# Reshaping a minibinder against Bordetella TolA

Our target was the cell envelope biogenesis protein TolA from Bordetella genomosp. 11, possibly just one domain of it. The site ran along a helix rich in charged side chains and took in a nearby loop and helical segments toward both ends of the chain.

The target sequence: MSIIKLSLSAIALSIPAVTFTAHAQTQAPMTNKEIDAQYRADQKKCDGMKGNEKDVCQKEAKATRDSAKADAKQAKEQAEARHDATKEKRESAYDVAKAKCDTLSGNAKDACMADAKTRYGK

We began with this 68-residue minibinder: SDKKKEKLKKEFQEELQFFTDYFNEQIEYVRQNSKNRKVAKRLVKQLREQKKQQLAQTKLDASIFLSD

Predicted complex (target, then binder):
């Protein structure tokens, strides 16, 4: 039983660790509140300038804000995509686990199904 | 909105549990089935690092996804 259960569990969870490997995102992006606060601070640094120097200062502040907002949007979209992909992979793995249980009968099938539901939050 | 946020929080908690169980099972499999102790230790270390990185990614994603 435990050897068979371990083998089935290993096969059922044989989706490589690489498939779920985290990529590149090691820090939370700035929040909109933080971005706007930084933008206000950057704009304030321009207040003592005039002419083209002030224009360059203000455009740099705007570019920094726009870049930070684009990064925050990208991070949110990537987080959503990773979550959706993981959810879909978990559902497919559950379907495989159920199919493996169907090769069993009686109490063995019932125990297999109960374990699969617990493992995949069903 | 509160219902949506609570549902997402529960889904990320389920994702954390899923990865915890997944990596723990992979680590146990390596310990039980490796022929070379030195290779087993290296693989277990790599799996622990991958587990740490995945759980951190899931926690970060949850914080990003649940923020307004």
């Amino acid at each position: 039983m435990s050897i068979i259960k371990l083998s089935l569990s290993a096969i059922a969870l044989s989706i490589p660790a690489v498939t779920f490997t985290a990529h590149a995102q090691t820090q939370a992006p700035m929040t909109n509140k933080e971005i706007d606060a930084q933008y206000r601070a950057d704009q304030k640094k321009c207040d003592g300038m005039k002419g083209n120097e002030k224009d360059v200062c203000q455009k740099e502040a705007k570019a920094t804000r726009d870049s930070a907002k684009a990064d925050a949007k990208q991070a949110k979209e990537q987080a959503e995509a990773r979550h959706d992909a993981t959810k879909e992979k978990r559902e497919s793995a559950y379907d495989v686990a159920k199919a493996k249980c169907d090769t069993l009968s009686g109490n063995a099938k019932d125990a297999c199904m109960a374990d699969a539901k617990t493992r995949y939050g069903k | 909105s509160d219902k949506k946020k609570e549902k997402l929080k529960k889904e990320f908690q389920e994702e954390l549990q899923f990865f915890t169980d997944y990596f723990n099972e992979q680590i146990e499999y390596v310990r039980q089935n490796s022929k070379n102790r030195k290779v087993a230790k290296r693989l277990v270390k790599q799996l622990r690092e991958q587990k740490k990185q995945q759980l951190a990614q899931t926690k970060l994603d949850a914080s990003i996804f649940l923020s307004d």

Its first helix lay against the target's His83, Thr86 and Arg90, while its second met the target's Ala75 to Arg82 and the loop from Gln25 to Pro29. Nothing here was measured: every structure and every effect on binding was a computed estimate, plausible but untested. Each round was compared with the best design so far, which I'll call the incumbent.

## Round 1: F12P

Phe12, in the binder's first helix, rested against the target's His83. Mutating it to proline had a neutral influence on predicted binding, so the starting design stayed.

Pro12 made no lasting contact, but the binder's Glu11 and Glu15 now packed against that histidine. They may have compensated for the missing ring and for proline's usual cost in a helix.

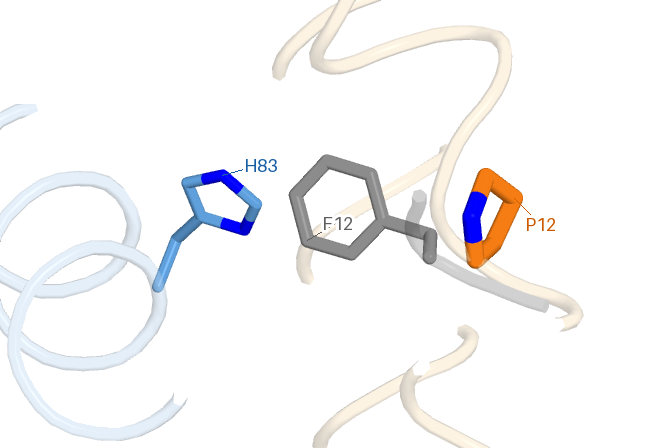
F12P beside the target's His83, with the old side chain in gray, the new one in orange and target residues in blue. Here and below, any dashes link polar atoms that lie close in one sampled model; the discussion ignores those that don't recur across predictions.

## Round 2: E14I/Y22W/L47Y/D61L

The binder's Glu14 and Asp61 formed salt bridges with the target's Arg90 and Arg82, respectively. Tyr22 touched the target's Ile15, and Leu47 had no regular partner on TolA. Should these four mutations be adopted, the prediction ran, the target would be held far more weakly.

The variant could not be placed reliably on the target. Removing two acids that faced arginines was a plausible cause, although no single mutation could be blamed.

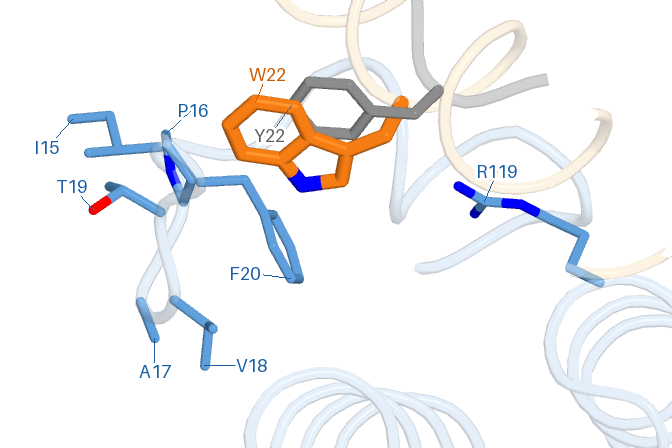
Y22W with the target's Ile15 through Phe20 and Arg119.

## Round 3: F18E

The binder's Phe18 lay against the target's Arg90 and Tyr120. With glutamate there, predicted binding was worse than the incumbent's.

Glu18 did form a salt bridge with the target's Arg90, but it no longer touched Tyr120, the binder shifted, and its Tyr22 left the target's Ile15. Apparently a new charge pair could not replace the broad packing surface of a ring.

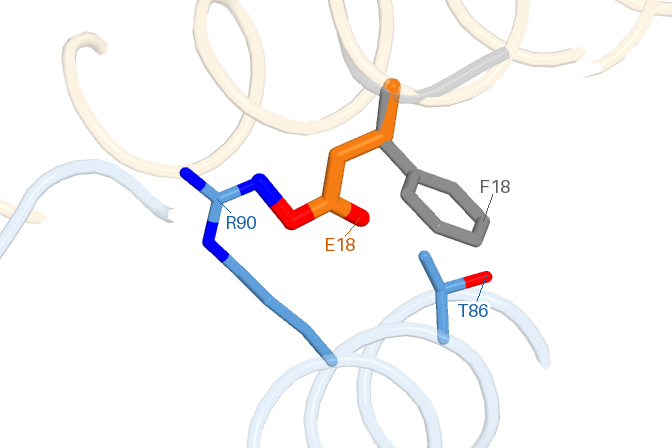
F18E near the target's Thr86 and Arg90, with the old binder laid onto the new pose.

## Round 4: E15D

The binder's Glu15 hydrogen-bonded to the target's His83 and packed against Thr86. Aspartate kept the charge on a side chain one carbon shorter. The model said this strengthened the interface, and the variant became the incumbent.

Asp15 retained both contacts and added a salt bridge to the target's Arg90. The binder's Phe18 also reached the target's Thr86 and Lys89, although Glu11 lost its bridge to the target's Lys87. The shorter acid probably let the helices sit together more snugly.

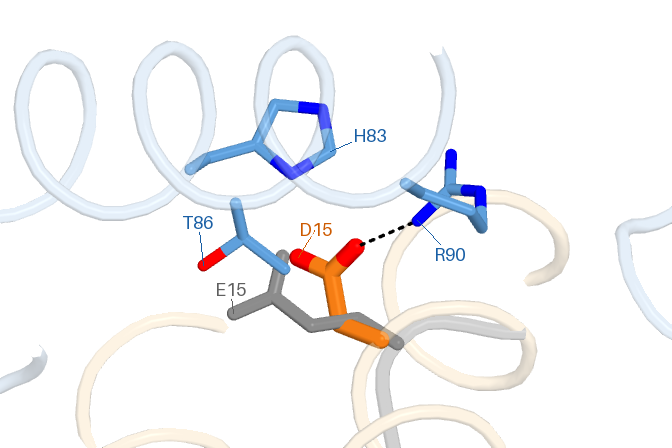
E15D with the target's His83, Thr86 and Arg90.

## Round 5: F19W

One turn along, the binder's Phe19 touched the target's Phe20 and Thr86. Tryptophan there made the binder superior to the incumbent in predicted binding, so F19W was carried forward with E15D.

Trp19 hydrogen-bonded to the target's Thr86 and packed against both it and Lys89. The likely advantage was an aromatic ring that could also donate a hydrogen bond, which phenylalanine cannot.

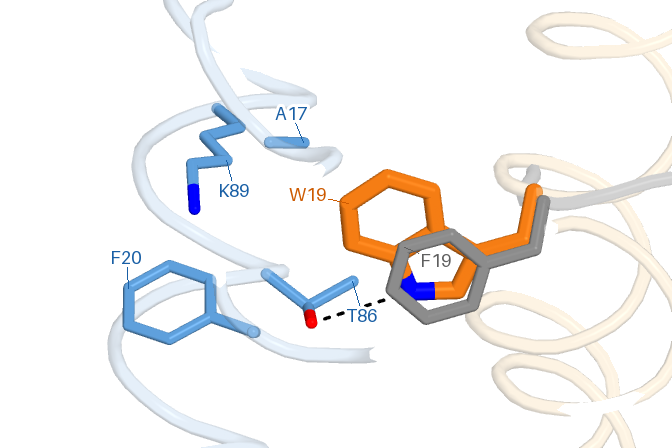
F19W with the target's Ala17, Phe20, Thr86 and Lys89.

## Round 6: S1D/D15E/K52A/L60E

The binder's Ser1 and Lys52 had no persistent target contacts. Asp15 engaged the target's His83, Thr86 and Arg90, and Leu60 lay along the target's loop from Gln25 to Ala28. Together, these mutations disfavored binding in the model and were dropped.

Glu15 lacked the bridge to the target's Arg90, and Glu60 covered less of the loop, despite a hydrogen bond to the backbone of the target's Ala28. The binder moved, and its Trp19 lost its hydrogen bond. Undoing E15D probably contributed, but the other mutations may have too.

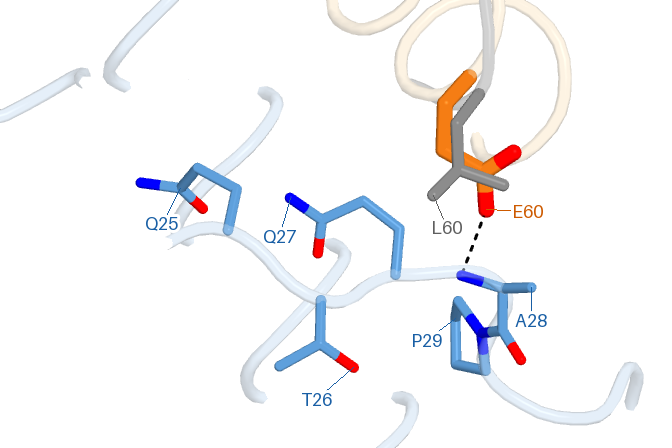
L60E beside the target's Gln25 through Pro29.

## Round 7: Q50M

Gln50, in the binder's second helix, had no consistent contact with TolA. Were methionine adopted there, the target was expected to be held about equally tightly, so the incumbent remained.

Met50 reached the target's Val18 and Phe20 as the pose shifted. The contacts did not explain why this added hydrophobic packing brought no gain.

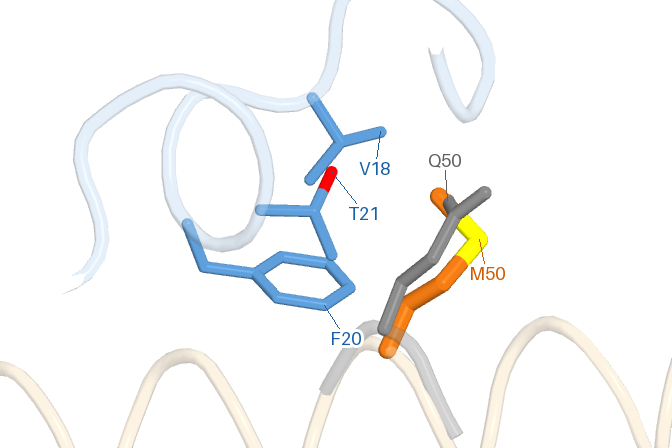
Q50M with the target's Val18, Phe20 and Thr21.

## Round 8: Q54V

The binder's Gln54 only grazed the target's Thr21. After mutation to valine, computed binding was on par with that of the incumbent, which stayed.

Val54 packed against the target's Phe20. Again, a hydrophobic contact with this stretch seemed to be worth little.

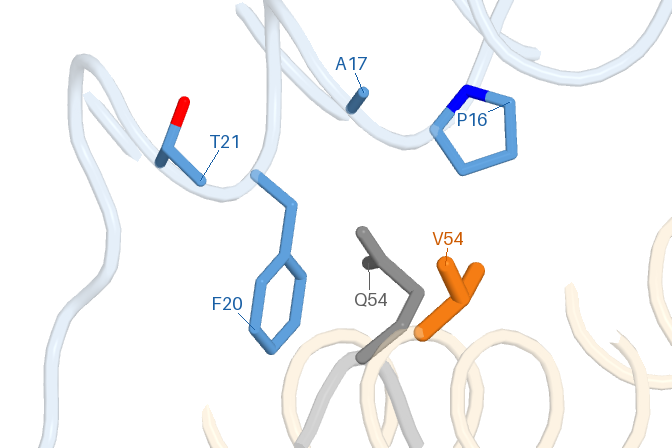
Q54V with the target's Pro16, Ala17, Phe20 and Thr21.

## Round 9: F18A/Y22W/Q54N/F65Y

The binder's Phe18 sat among the target's Thr86, Lys89, Arg90 and Tyr120. Tyr22 touched the target's Ile15, Gln54 brushed its Thr21, and Phe65 covered its Lys76, Ala79 and Glu80. The model said that mutating all four greatly weakened the interface.

Ala18 kept only the target's Arg90, Trp22 moved to its Ile11, and Asn54 found no stable partner. Tyr65 hydrogen-bonded to the target's Glu80 but lost the other two neighbors. Reduced packing was a likely cause, though this round alone could not say where it mattered.

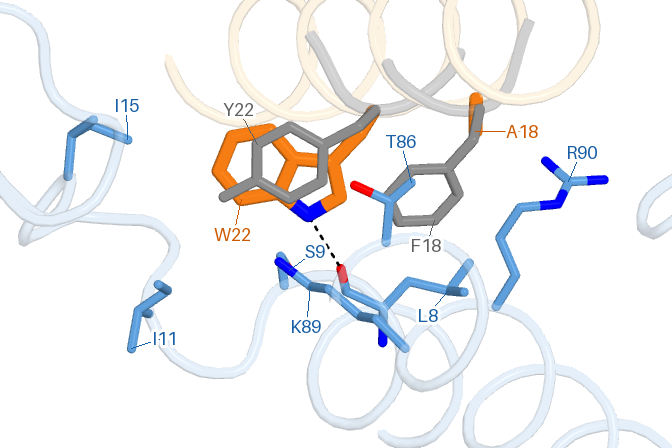
Y22W and F18A with target residues including Ile11, Ile15, Thr86, Lys89 and Arg90.

## Round 10: F18A

Here the binder's Phe18, with those same target neighbors, was cut back to alanine on its own. In predicted binding, this made the binder far inferior to the incumbent.

Ala18 again touched only the target's Arg90. The pose shifted, and the binder's Glu14 and Asp15 both lost their salt bridges to that arginine, suggesting that the ring also held its neighbors in register. F18A alone could have accounted for the previous round, though that did not clear its companions.

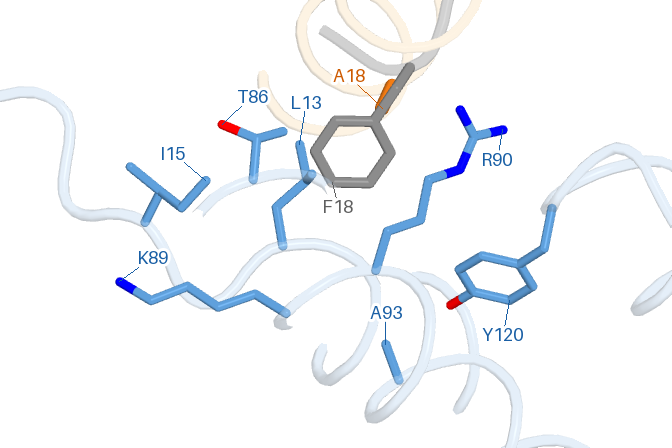
F18A with target residues including Thr86, Lys89, Arg90, Ala93 and Tyr120.

## Round 11: Q57Y

The binder's Gln57 fitted against the target's Ala24, Gln25 and Arg82, and hydrogen-bonded to the Gln25 backbone. Tyrosine in this part of the interface was predicted to disfavor binding.

Tyr57 still touched the target's Gln25 and Arg82, but the hydrogen bond disappeared and the binder shifted. A slender, flexible amide probably suited the space between loop and helix better than a rigid ring.

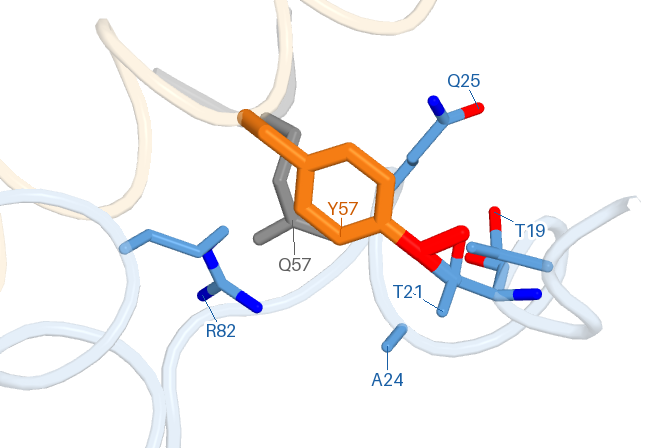
Q57Y with the target's Thr19, Thr21, Ala24, Gln25 and Arg82.

## Round 12: Q50R

The binder's Gln50, still without a regular target partner, became arginine. Should this be adopted, the model indicated, the target would be held about as tightly as before, and the incumbent stood.

Arg50 merely skimmed the target's Thr19. With methionine also neutral, this position looked peripheral.

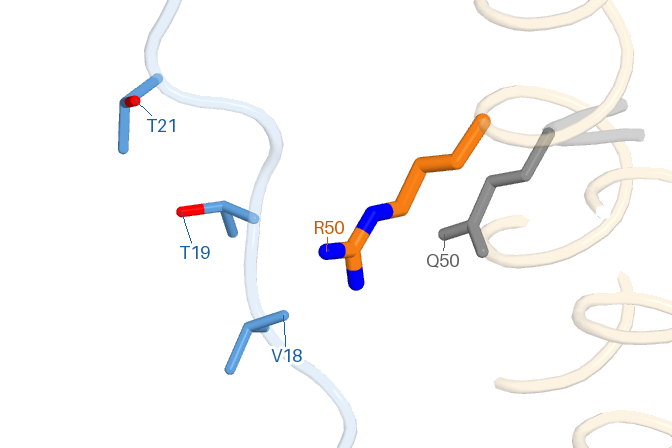
Q50R with the target's Val18, Thr19 and Thr21.

## Round 13: D61K

The binder's Asp61 touched the target's Ala79 and formed a salt bridge with Arg82. After the switch to lysine, predicted binding was far worse than the incumbent's.

No trustworthy pose emerged, so there were no new contacts to read. A positive charge facing arginine presumably turned attraction into repulsion. Round 2 had also removed this acid, which fitted the idea that it was an anchor.

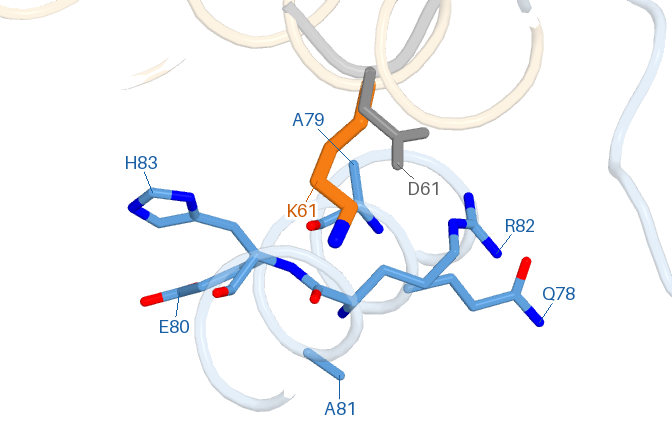
D61K laid onto the earlier design's pose, beside the target's Gln78 through His83.

## Round 14: E11F/F12H/F18D/I64L

The binder's Glu11 and Phe12 both contacted the target's His83, the former with a hydrogen bond. Phe18 occupied its patch around the target's Arg90, and Ile64 nestled against the target's Pro29, Ala75 and Lys76. According to the model, these mutations severely weakened the interface.

The binder's placement was again too uncertain to interpret. Losing Phe18 was the natural suspect, given the glutamate and alanine results, but the other mutations were never tested alone.

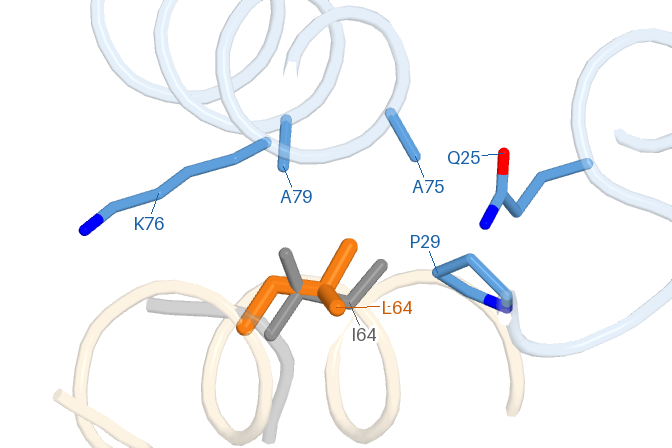
I64L with the target's Gln25, Pro29, Ala75, Lys76 and Ala79.

## Round 15: Y22N

The binder's Tyr22 leaned on the target's Ile15. Asparagine left the binder on par with the incumbent in predicted binding, and was not kept.

Asn22 made only glancing contact with the target's Arg119. Unlike the ring at binder position 18, this one appeared dispensable.

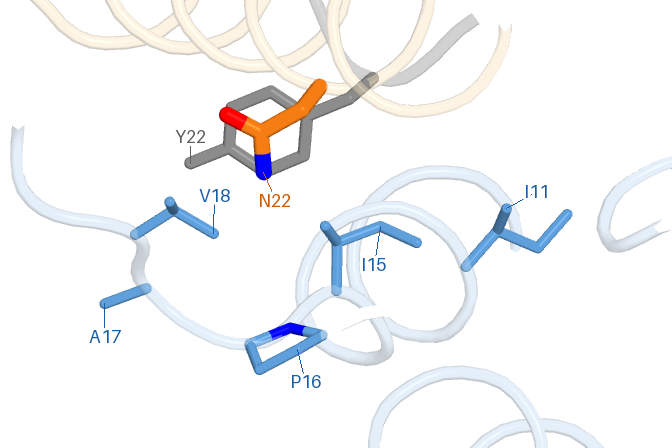
Y22N with the target's Ile11 and Ile15 through Val18.

## Round 16: E14L/W19Y/R37K/F65I

The binder's Glu14 paired with the target's Arg90, and Trp19 engaged the target's Thr86 and Lys89. Arg37 had no lasting contact, while Phe65 lay over the target's Lys76, Ala79 and Glu80. This combination favored binding in the prediction and became the incumbent.

Leu14 packed against the target's Arg90 and Gly121, and Tyr19 preserved the hydrogen bond to its Thr86. Ile65 touched the target's Ala79 and Glu80, while Lys37 remained unengaged. In the shifted pose, the binder's Glu11 traded its hydrogen bond to the target's His83 for a salt bridge to Arg90, and the binder's Asp21 gained a bridge to the target's Arg119. New packing combined with rearranged charge pairs may have explained the gain, but the credit belonged to the set.

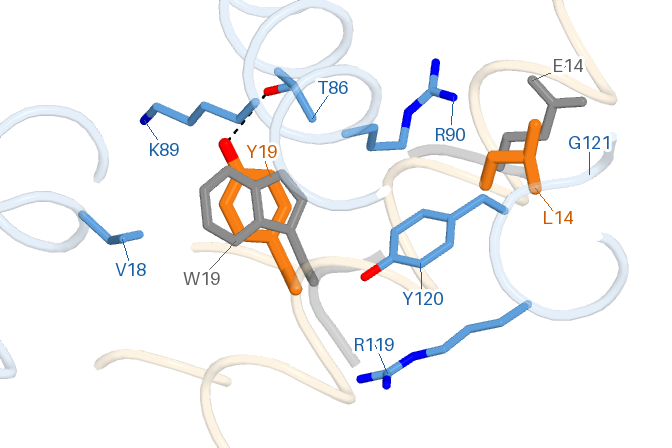
W19Y and E14L with target residues including Thr86, Lys89, Arg90 and Arg119 through Gly121.

## What this target wanted

The best design carried E14L/E15D/W19Y/R37K/F65I from these rounds, with position 19 having passed from phenylalanine through tryptophan to tyrosine. Its predicted binding was far better than the starting design's, and its interface was modelled with confidence.

Its sequence: SDKKKEKLKKEFQLDLQFYTDYFNEQIEYVRQNSKNKKVAKRLVKQLREQKKQQLAQTKLDASIILSD

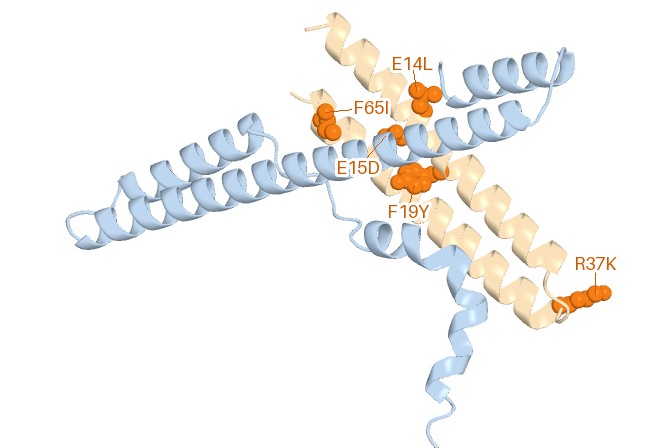
The whole final complex, with the target in pale blue, the binder in pale orange and side chains that differ from the start as orange spheres.

So what should you take away? On the binder's first helix, the predictions favored phenylalanine at 18, against the target's Lys89 and Arg90, and the short acid aspartate at 15, serving the target's His83, Thr86 and Arg90. At binder position 19 they favored an aromatic able to hydrogen-bond to the target's Thr86.

On the second helix, they favored aspartate at 61 opposite the target's Arg82, and glutamine at 57 against the target's loop backbone. The binder's Leu60 and Ile64 supplied hydrophobic packing nearby, but were only mutated in groups, as were positions 14 and 65, so the evidence there was weaker.

The changes tried at binder positions 12, 22, 50 and 54 made little predicted difference on their own. What the predictions argued against was shrinking or charging position 18, putting a bulky ring at 57, and facing the target's Arg82 with a positive charge.